# Designing a minibinder against a bacterial SnoaL-like protein

Let's begin with the surface the binder covers. Our target, a bacterial SnoaL-like domain-containing protein, offers one side of a helix, the strand and loop that precede it, and a small polar patch nearby. Across this surface lie two helices of a 92-residue minibinder.

Here is the target: MDLVQRIQLLEDREKIKELRATYCFLVDDDQYTELVNDHFTLDSGCDFRSRMTGFEPMVSKGREQILSFFQEVVASLLKDMTHTTHNHRIIIDGNQASGDCYFELTAREANSSVPMVGAGRYHDEYQKVGDTWQFSRRNADIFHIVPLNQGW

And here is the starting binder: DEELERRLKSIIRLGRIILKQVDKAIKEIENQEEGELAAEAAAAFQRSLYQRFMDRVEELKEDLSDDDREELEELAEEVEKGYKRFQKAIAQ

Backbone model:
């Protein structure tokens, strides 16, 4: 692999990490239309799962269902969110990539304002579109989202 | 119109998710598969989803055709019954 190719892989890796960060900012700022239209591919998907009591897998296919998931489910559960991603593992293969990371969050429960904490993992697939990267999949395994004062 | 139909599909999807989740949660609580903390977190989760669903039903129903409104109200009744069963299960 020549020097130009090595530099391009490093740049692509950093762009994917920035995409992961942009997701967090846009979700936390309730900018769901921008998130979905600018950072998810047309035929993208999400699969959000948890071992929390009663949690049914939430599968969204395409931008319309992903947007509805954020607007109806995420916004109804949490407000004042700060969430972050860590421990990035990324594999790049040309214009496609995959990877995982941990996430952690603090928030308030949307109706009661009770302080909440959460953690989980994202398992992602990405597509290069022009000189940018977009999610083609974002799957989540949510370990917990619980009241801070109760613990886990 | 297209926007109204999109909102209706979204609300129906949310209502069906709530029904599946309350049934699953009731079984898990009754089988003592999670601790008391897990049940409390589930209660907050389901209350927020239920409240969002009922708010959306109220917002949309006056704009719907009579047939669509009747179907949505039937779903809302089913969701309310399921949520009340869930509330009883967590009170034990």
């Amino acid at each position: 692999m020549d020097l130009v190719q090595r530099i391009q892989l490093l740049e692509d890796r950093e762009k994917i990490k920035e995409l992961r960060a942009t997701y967090c900012f846009l979700v936390d700022d309730d900018q769901y239309t921008e998130l979905v239209n600018d950072h998810f591919t047309l035929d993208s998907g999400c699969d959000f799962r948890s071992r929390m009591t009663g949690f049914e897998p939430m599968v969204s296919k395409g931008r319309e269902q992903i947007l509805s998931f954020f607007q109806e489910v995420v916004a109804s559960l949490l407000k004042d969110m700060t969430h972050t991603t860590h421990n990035h593992r990324i594999i790049i293969d040309g214009n496609q990539a995959s990877g995982d990371c941990y996430f952690e969050l603090t928030a308030r429960e949307a109706n009661s304002s009770v302080p909440m904490v959460g953690a989980g993992r994202y398992h992602d697939e990405y597509q290069k579109v022009g000189d940018t990267w977009q999610f083609s999949r974002r799957n989540a395994d949510i370990f917990h989202i619980v009241p801070l004062n109760q613990g886990w | 119109d297209e926007e109204l139909e999109r909102r209706l599909k979204s609300i129906i999807r949310l209502g069906r998710i709530i029904l599946k989740q309350v049934d699953k949660a009731i079984k898990e609580i009754e089988n003592q598969e999670e601790g008391e903390l897990a049940a409390e977190a589930a209660a907050a989760f389901q209350r927020s989803l239920y409240q969002r669903f009922m708010d959306r039903v109220e917002e949309l129903k006056e704009d719907l055709s009579d047939d669509d409104r009747e179907e949505l109200e039937e779903l809302a009744e089913e969701v309310e019954k399921g949520y009340k069963r869930f509330q009883k299960a967590i009170a034990q």

Every structure and every effect on binding you'll meet is computed, not measured. Each variant is built from the best design so far and compared with it, and the changes are always in the binder.

## E34I

Seemingly, the E34I variant has about the same predicted affinity as the starting design. Glu34, in the binder's loop, only grazes the target's Thr53. Isoleucine settles against that threonine, but the closer fit brings no clear benefit, so we stay with the start.

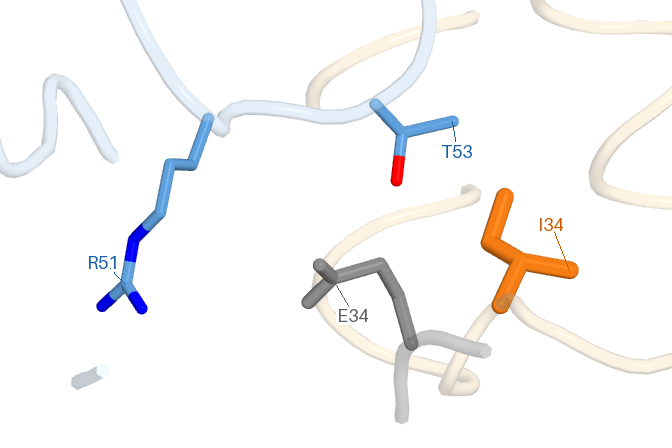
E34I near the target's Arg51 and Thr53, with the old side chain gray, the new one orange and target residues blue. Throughout, dashed lines are the polar contacts of just the one model drawn; a bond that most other predictions lack is treated as absent in the text.

## R13E + R56S

Here R13E + R56S lowers predicted binding. Arg13, on the binder's first helix, hydrogen-bonds to the target's Ser60 and the backbone of Val59 and Gln65. Arg56, on the second helix, forms a salt bridge with the target's Glu72. Neither replacement keeps a lasting contact, so either loss could be responsible. We keep both arginines.

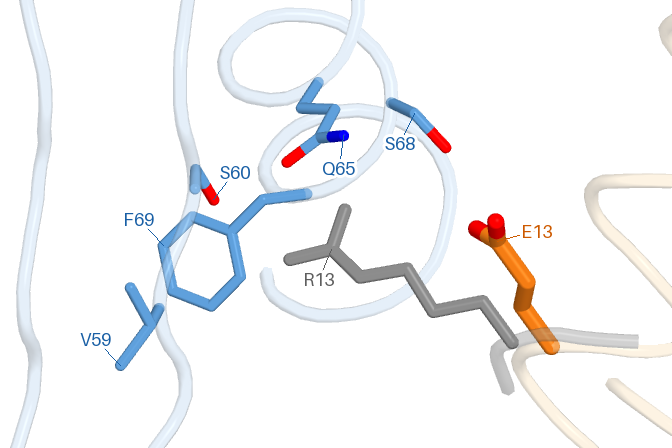
R13E beside the target's Val59, Ser60, Gln65, Ser68 and Phe69.

## R6Y

For the R6Y variant, predicted affinity falls sharply. Arg6, early in the first helix, rests against the target's Glu64. With tyrosine, the binder cannot be placed reliably, so we have no new contacts to read. Perhaps a flexible, positive side chain suits this acidic spot better than a ring. Arg6 stays.

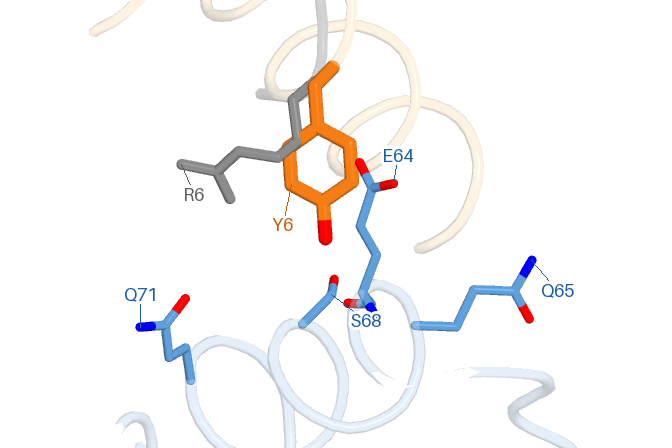
R6Y, overlaid on the earlier design's pose, near the target's Glu64, Gln65, Ser68 and Gln71.

## R52Q

R52Q probably impairs binding, and the predicted loss is large. Arg52, on the second helix, forms a salt bridge with the target's Glu72, hydrogen-bonds to the backbone of Gln71 and leans on Ser76. Glutamine still meets Ser76 and bonds to Asn111, but lets go of Gln71 and Glu72. Arginine's charge and reach appear to matter, and we retain it.

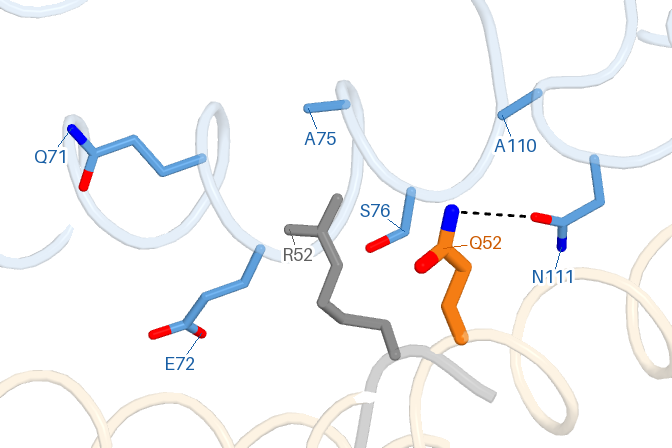
R52Q among the target's Gln71, Glu72, Ala75, Ser76, Ala110 and Asn111.

## S48N

Seemingly, the S48N variant binds more tightly in the prediction. Ser48, on the second helix, touches the target's Leu77 and hydrogen-bonds to Glu109 and Asn111. Asparagine keeps the bond to Glu109 and reaches the backbone of Ser76, plausibly because its longer amide can span this polar gap. Elsewhere, the binder's Glu40 gains a bond to the target's Gln150. This becomes the best design so far.

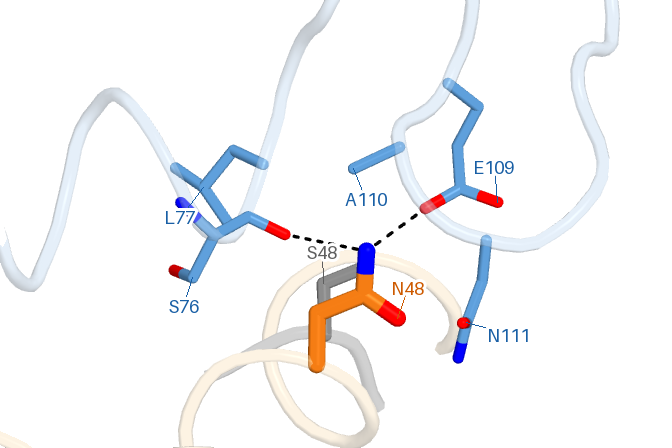
S48N with the target's Ser76, Leu77, Glu109, Ala110 and Asn111.

## L49V + R52N

Here L49V + R52N lowers predicted binding steeply. The binder's Leu49 covers the target's hydrophobic Val73 and Leu77, while the shorter valine reaches only Leu77. One turn along, Asn52 bonds to the backbone of Glu72 but cannot replace the salt bridge. That echoes R52Q, although the valine may share the blame. We take neither change.

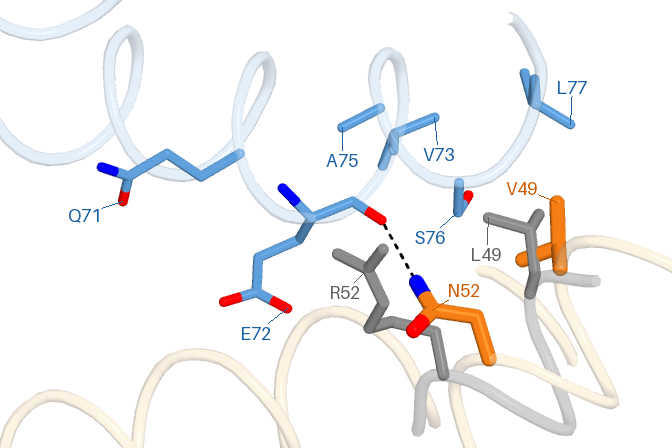
L49V + R52N facing the target's Gln71, Glu72, Val73, Ala75, Ser76 and Leu77.

## R13H + R52E

For the R13H + R52E variant, predicted affinity falls a long way. Histidine gives up Arg13's hydrogen bonds and just brushes the target's Val59. Glu52 keeps only the contact with Ser76, and it brings a negative charge near the target's Glu72, where repulsion seems likely. We can't separate the two effects, and we drop the pair.

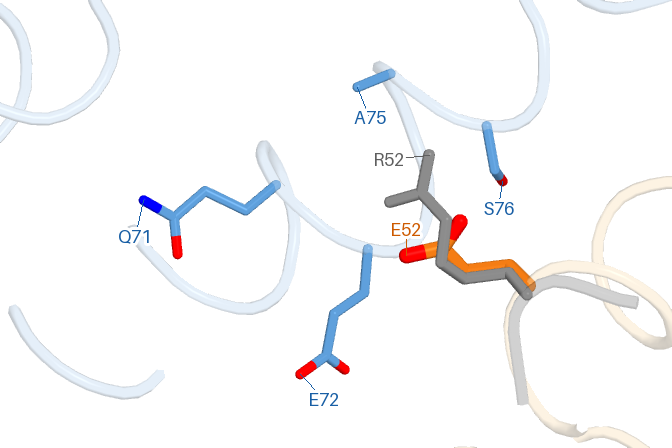
R52E near the target's Gln71, Glu72, Ala75 and Ser76.

## R13K

R13K probably makes little difference to predicted binding. Lysine loses arginine's bond to the target's Ser60, yet still hydrogen-bonds to Gln65 and the backbone of Val59. Another long, positive side chain can apparently do much the same job. With nothing gained, the S48N design remains our reference.

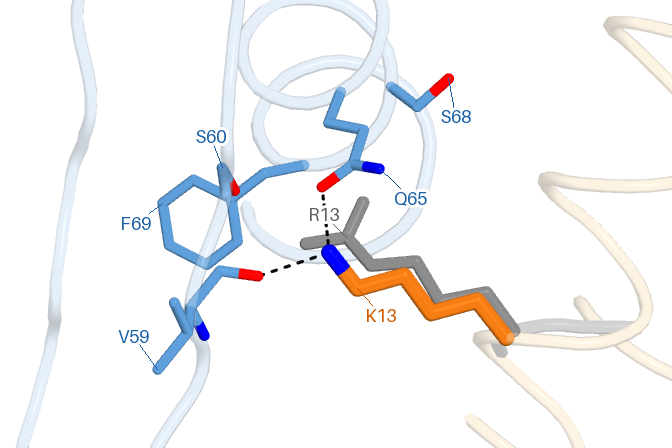
R13K beside the target's Val59, Ser60, Gln65, Ser68 and Phe69.

## E28L + E40N

Seemingly, the E28L + E40N variant has lower predicted affinity. Glu28, on the first helix, hydrogen-bonds to the backbone of the target's Gly54; leucine can only lie against Gly54 and Thr53. On the second helix, the shorter Asn40 hardly reaches Gln150, to which Glu40 bonds. Either lost hydrogen bond could explain the drop, and both glutamates stay.

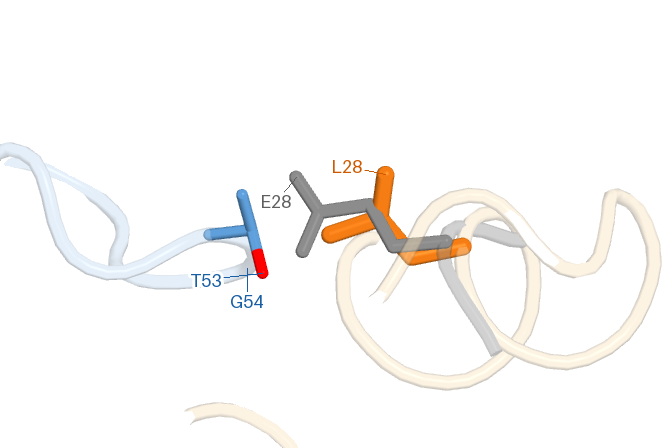
E28L next to the target's Thr53 and Gly54.

## K9R + R13F

Here K9R + R13F raises predicted binding. On the first helix, Lys9 has no persistent partner, whereas arginine forms a salt bridge with the target's Glu64. Phe13 trades hydrogen bonds for a ring nestled against Gln65, Ser68 and Phe69. The binder's Leu14 also meets Glu72, and its Ile17 and Gln21 meet Met58. The salt bridge, the ring or both may be helping, and we carry them forward together.

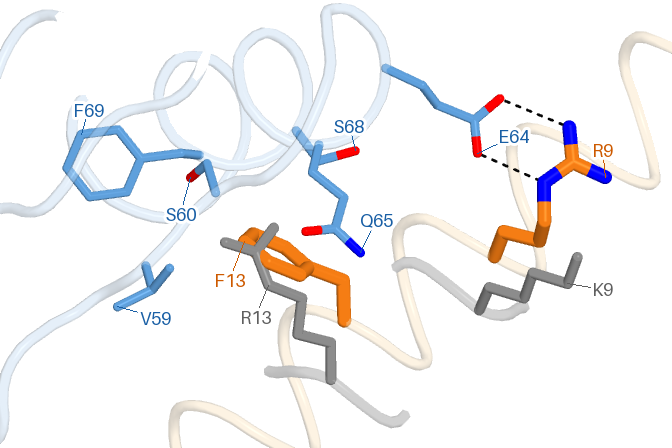
K9R + R13F with the target's Val59, Ser60, Glu64, Gln65, Ser68 and Phe69.

## L14R

For the L14R variant, predicted affinity falls dramatically. The binder's Leu14 lies against the target's Glu72, so you might expect arginine to add a salt bridge. Instead, no dependable binding arrangement emerges. One possibility is that a long, charged side chain fits poorly so near the hydrophobic Phe69 and Val73. We keep the leucine.

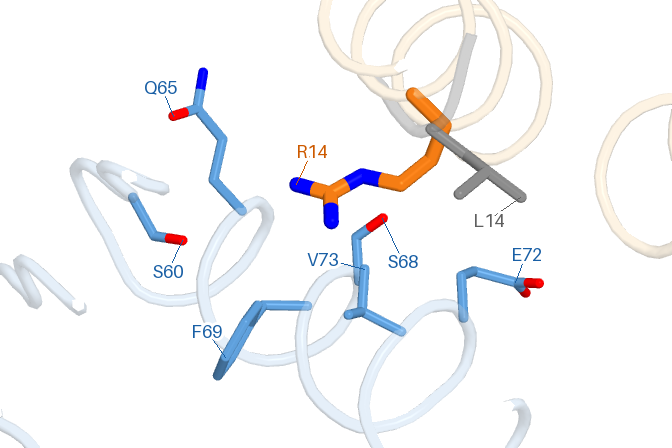
L14R amid the target's Ser60, Gln65, Ser68, Phe69, Glu72 and Val73.

## S10P

S10P probably impairs binding, according to the prediction. The binder's Ser10 hydrogen-bonds to the target's Ser68, while proline only skims Ser68 and Glu72. Proline has no hydroxyl and also lacks the backbone NH that helps hold a helix together, so it may cost us twice. Serine stays.

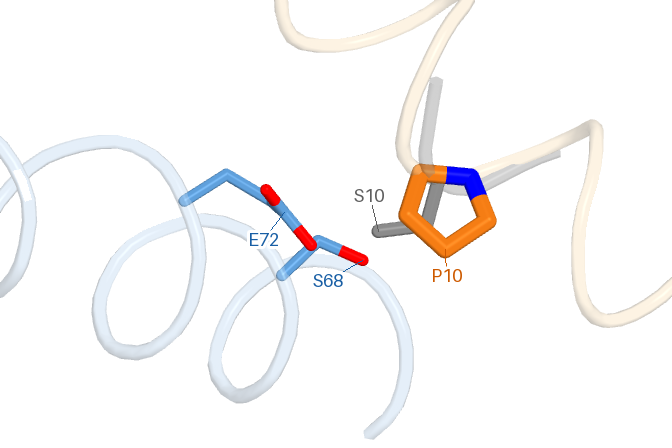
S10P near the target's Ser68 and Glu72.

## F45L + N48F

Seemingly, the F45L + N48F variant binds less well in the prediction. On the second helix, Phe45 touches the target's Met52 and Leu77, and leucine touches Phe55 and Leu77 instead. Phe48 lies against Leu77, Glu109 and Asn111, but forfeits asparagine's hydrogen bonds. I suspect that loss, though the pair doesn't isolate it. We adopt neither.

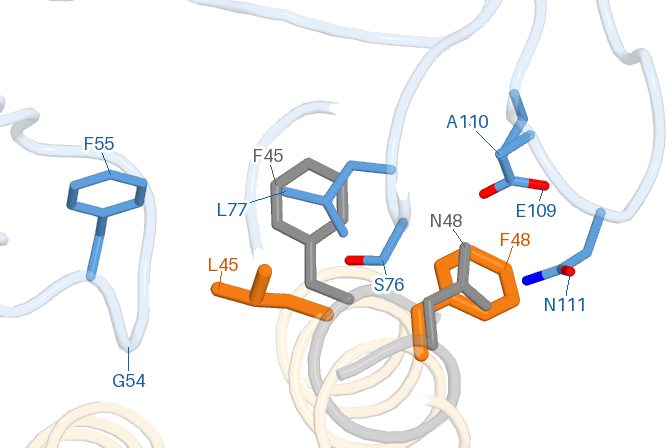
F45L + N48F with the target's Gly54, Phe55, Ser76, Leu77, Glu109, Ala110 and Asn111.

## E34Y

Here E34Y keeps predicted binding roughly steady. In the best design so far, the binder's Glu34 already rests on the target's Thr53, and tyrosine does the same. As with isoleucine, this loop position seems tolerant, and we leave the design as it is.

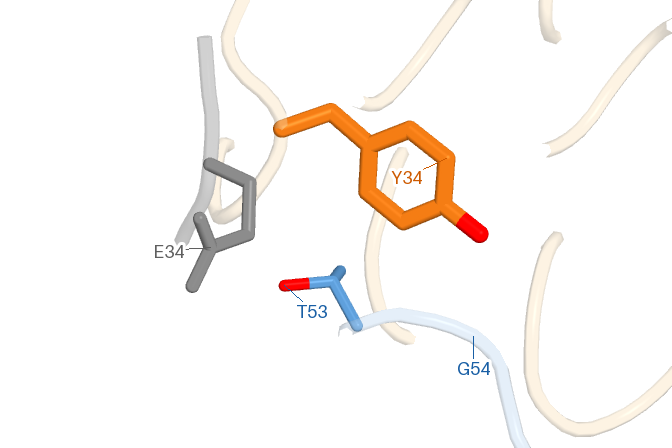
E34Y beside the target's Thr53 and Gly54.

## F13L + K24N

For the F13L + K24N variant, predicted affinity falls heavily. Leu13 still meets the target's Gln65 but loses Ser68 and Phe69. Further along the first helix, Lys24 lies against the target's Gly54 and Glu56, while asparagine keeps only Glu56 and carries no charge to complement it. Both changes shrink the interface, either may matter, and we discard them.

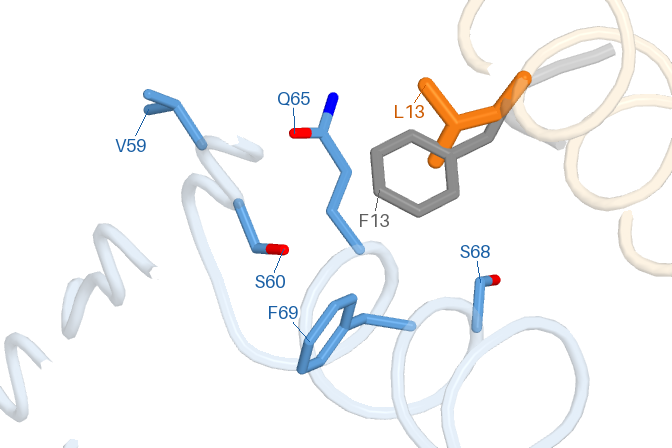
F13L near the target's Val59, Ser60, Gln65, Ser68 and Phe69.

## F13N + E34D

F13N + E34D probably impairs binding in the model. The small, polar Asn13 makes only glancing contact with the target's Ser68, while Asp34 stays against Thr53. Since position 34 has tolerated other changes, the missing ring is the likelier cause, but that is an inference. We keep Phe13 and Glu34.

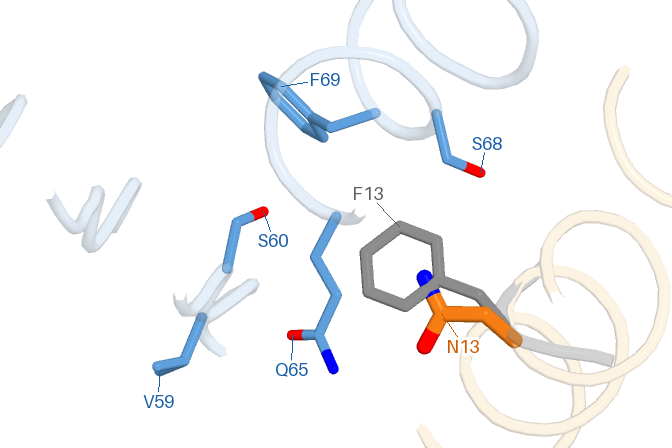
F13N near the target's Val59, Ser60, Gln65, Ser68 and Phe69.

## E34I + F45V

Seemingly, the E34I + F45V variant has higher predicted affinity. Ile34 meets the target's Thr53, as glutamate does. Val45 keeps Leu77 and exchanges Met52 for Phe55, which the binder's Lys24 and Ala41 now touch too. A smaller side chain may let Phe55 settle in, but Leu45 reaches the same partners, so those contacts don't fully explain the gain. E34I alone was neutral in an earlier design, which points toward valine without proving it. We keep both.

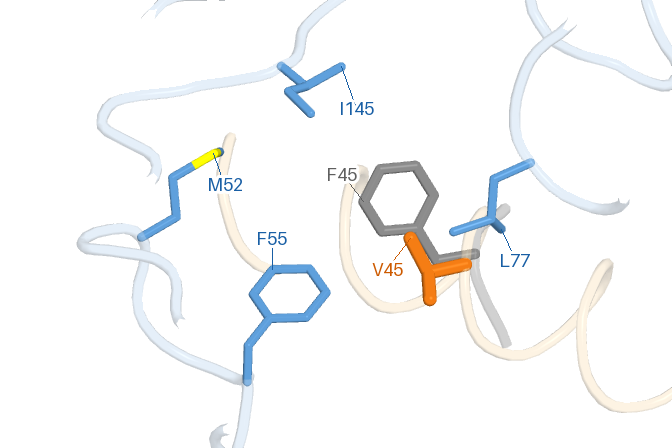
F45V among the target's Met52, Phe55, Leu77 and Ile145.

## The final design

That gives us the best design overall, carrying K9R + R13F + E34I + F45V + S48N. Its interface is modelled with confidence, and it is predicted to bind far better than the start.

Here is its sequence: DEELERRLRSIIFLGRIILKQVDKAIKEIENQEIGELAAEAAAAVQRNLYQRFMDRVEELKEDLSDDDREELEELAEEVEKGYKRFQKAIAQ

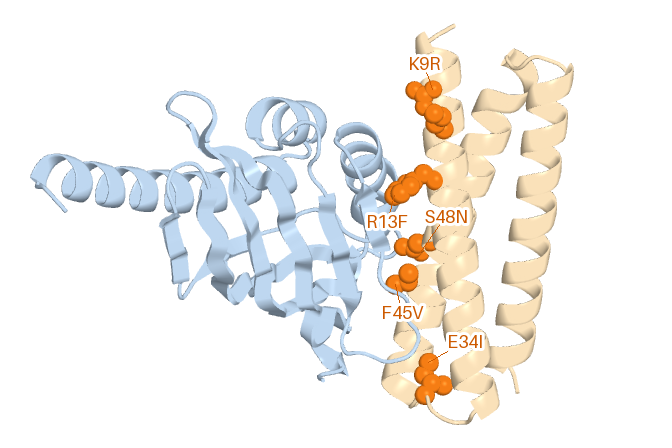
The final complex, with the target pale blue, the binder pale orange and side chains that differ from the start as orange spheres.

## What this target wants

So what do the predictions favor? First, positive charge facing the acidic residues of the target's helix: the binder's Arg52 and Arg56 at Glu72, and Arg9 at Glu64. Arg52 has the strongest support, since every variant that replaces it fares far worse.

Second, they favor hydrophobic side chains that fit. Phe13 sits against the target's Gln65, Ser68 and Phe69, with Leu14 beside it, while Val45 and Leu49 cover Phe55, Val73 and Leu77. Evidence for most of these comes from paired changes, so hold it more loosely.

Third, they favor well-placed hydrogen bonds: Asn48 to the target's Ser76 backbone, Glu109 and Asn111, and Ser10 to Ser68. Glu28 and Glu40, bonding to Gly54 and Gln150, look worth keeping, while position 34 leaves room for choice.

Finally, the predictions argue against tyrosine at binder position 6, proline at 10, arginine at 14, shortening Phe13, and giving up the charge and reach of Arg52.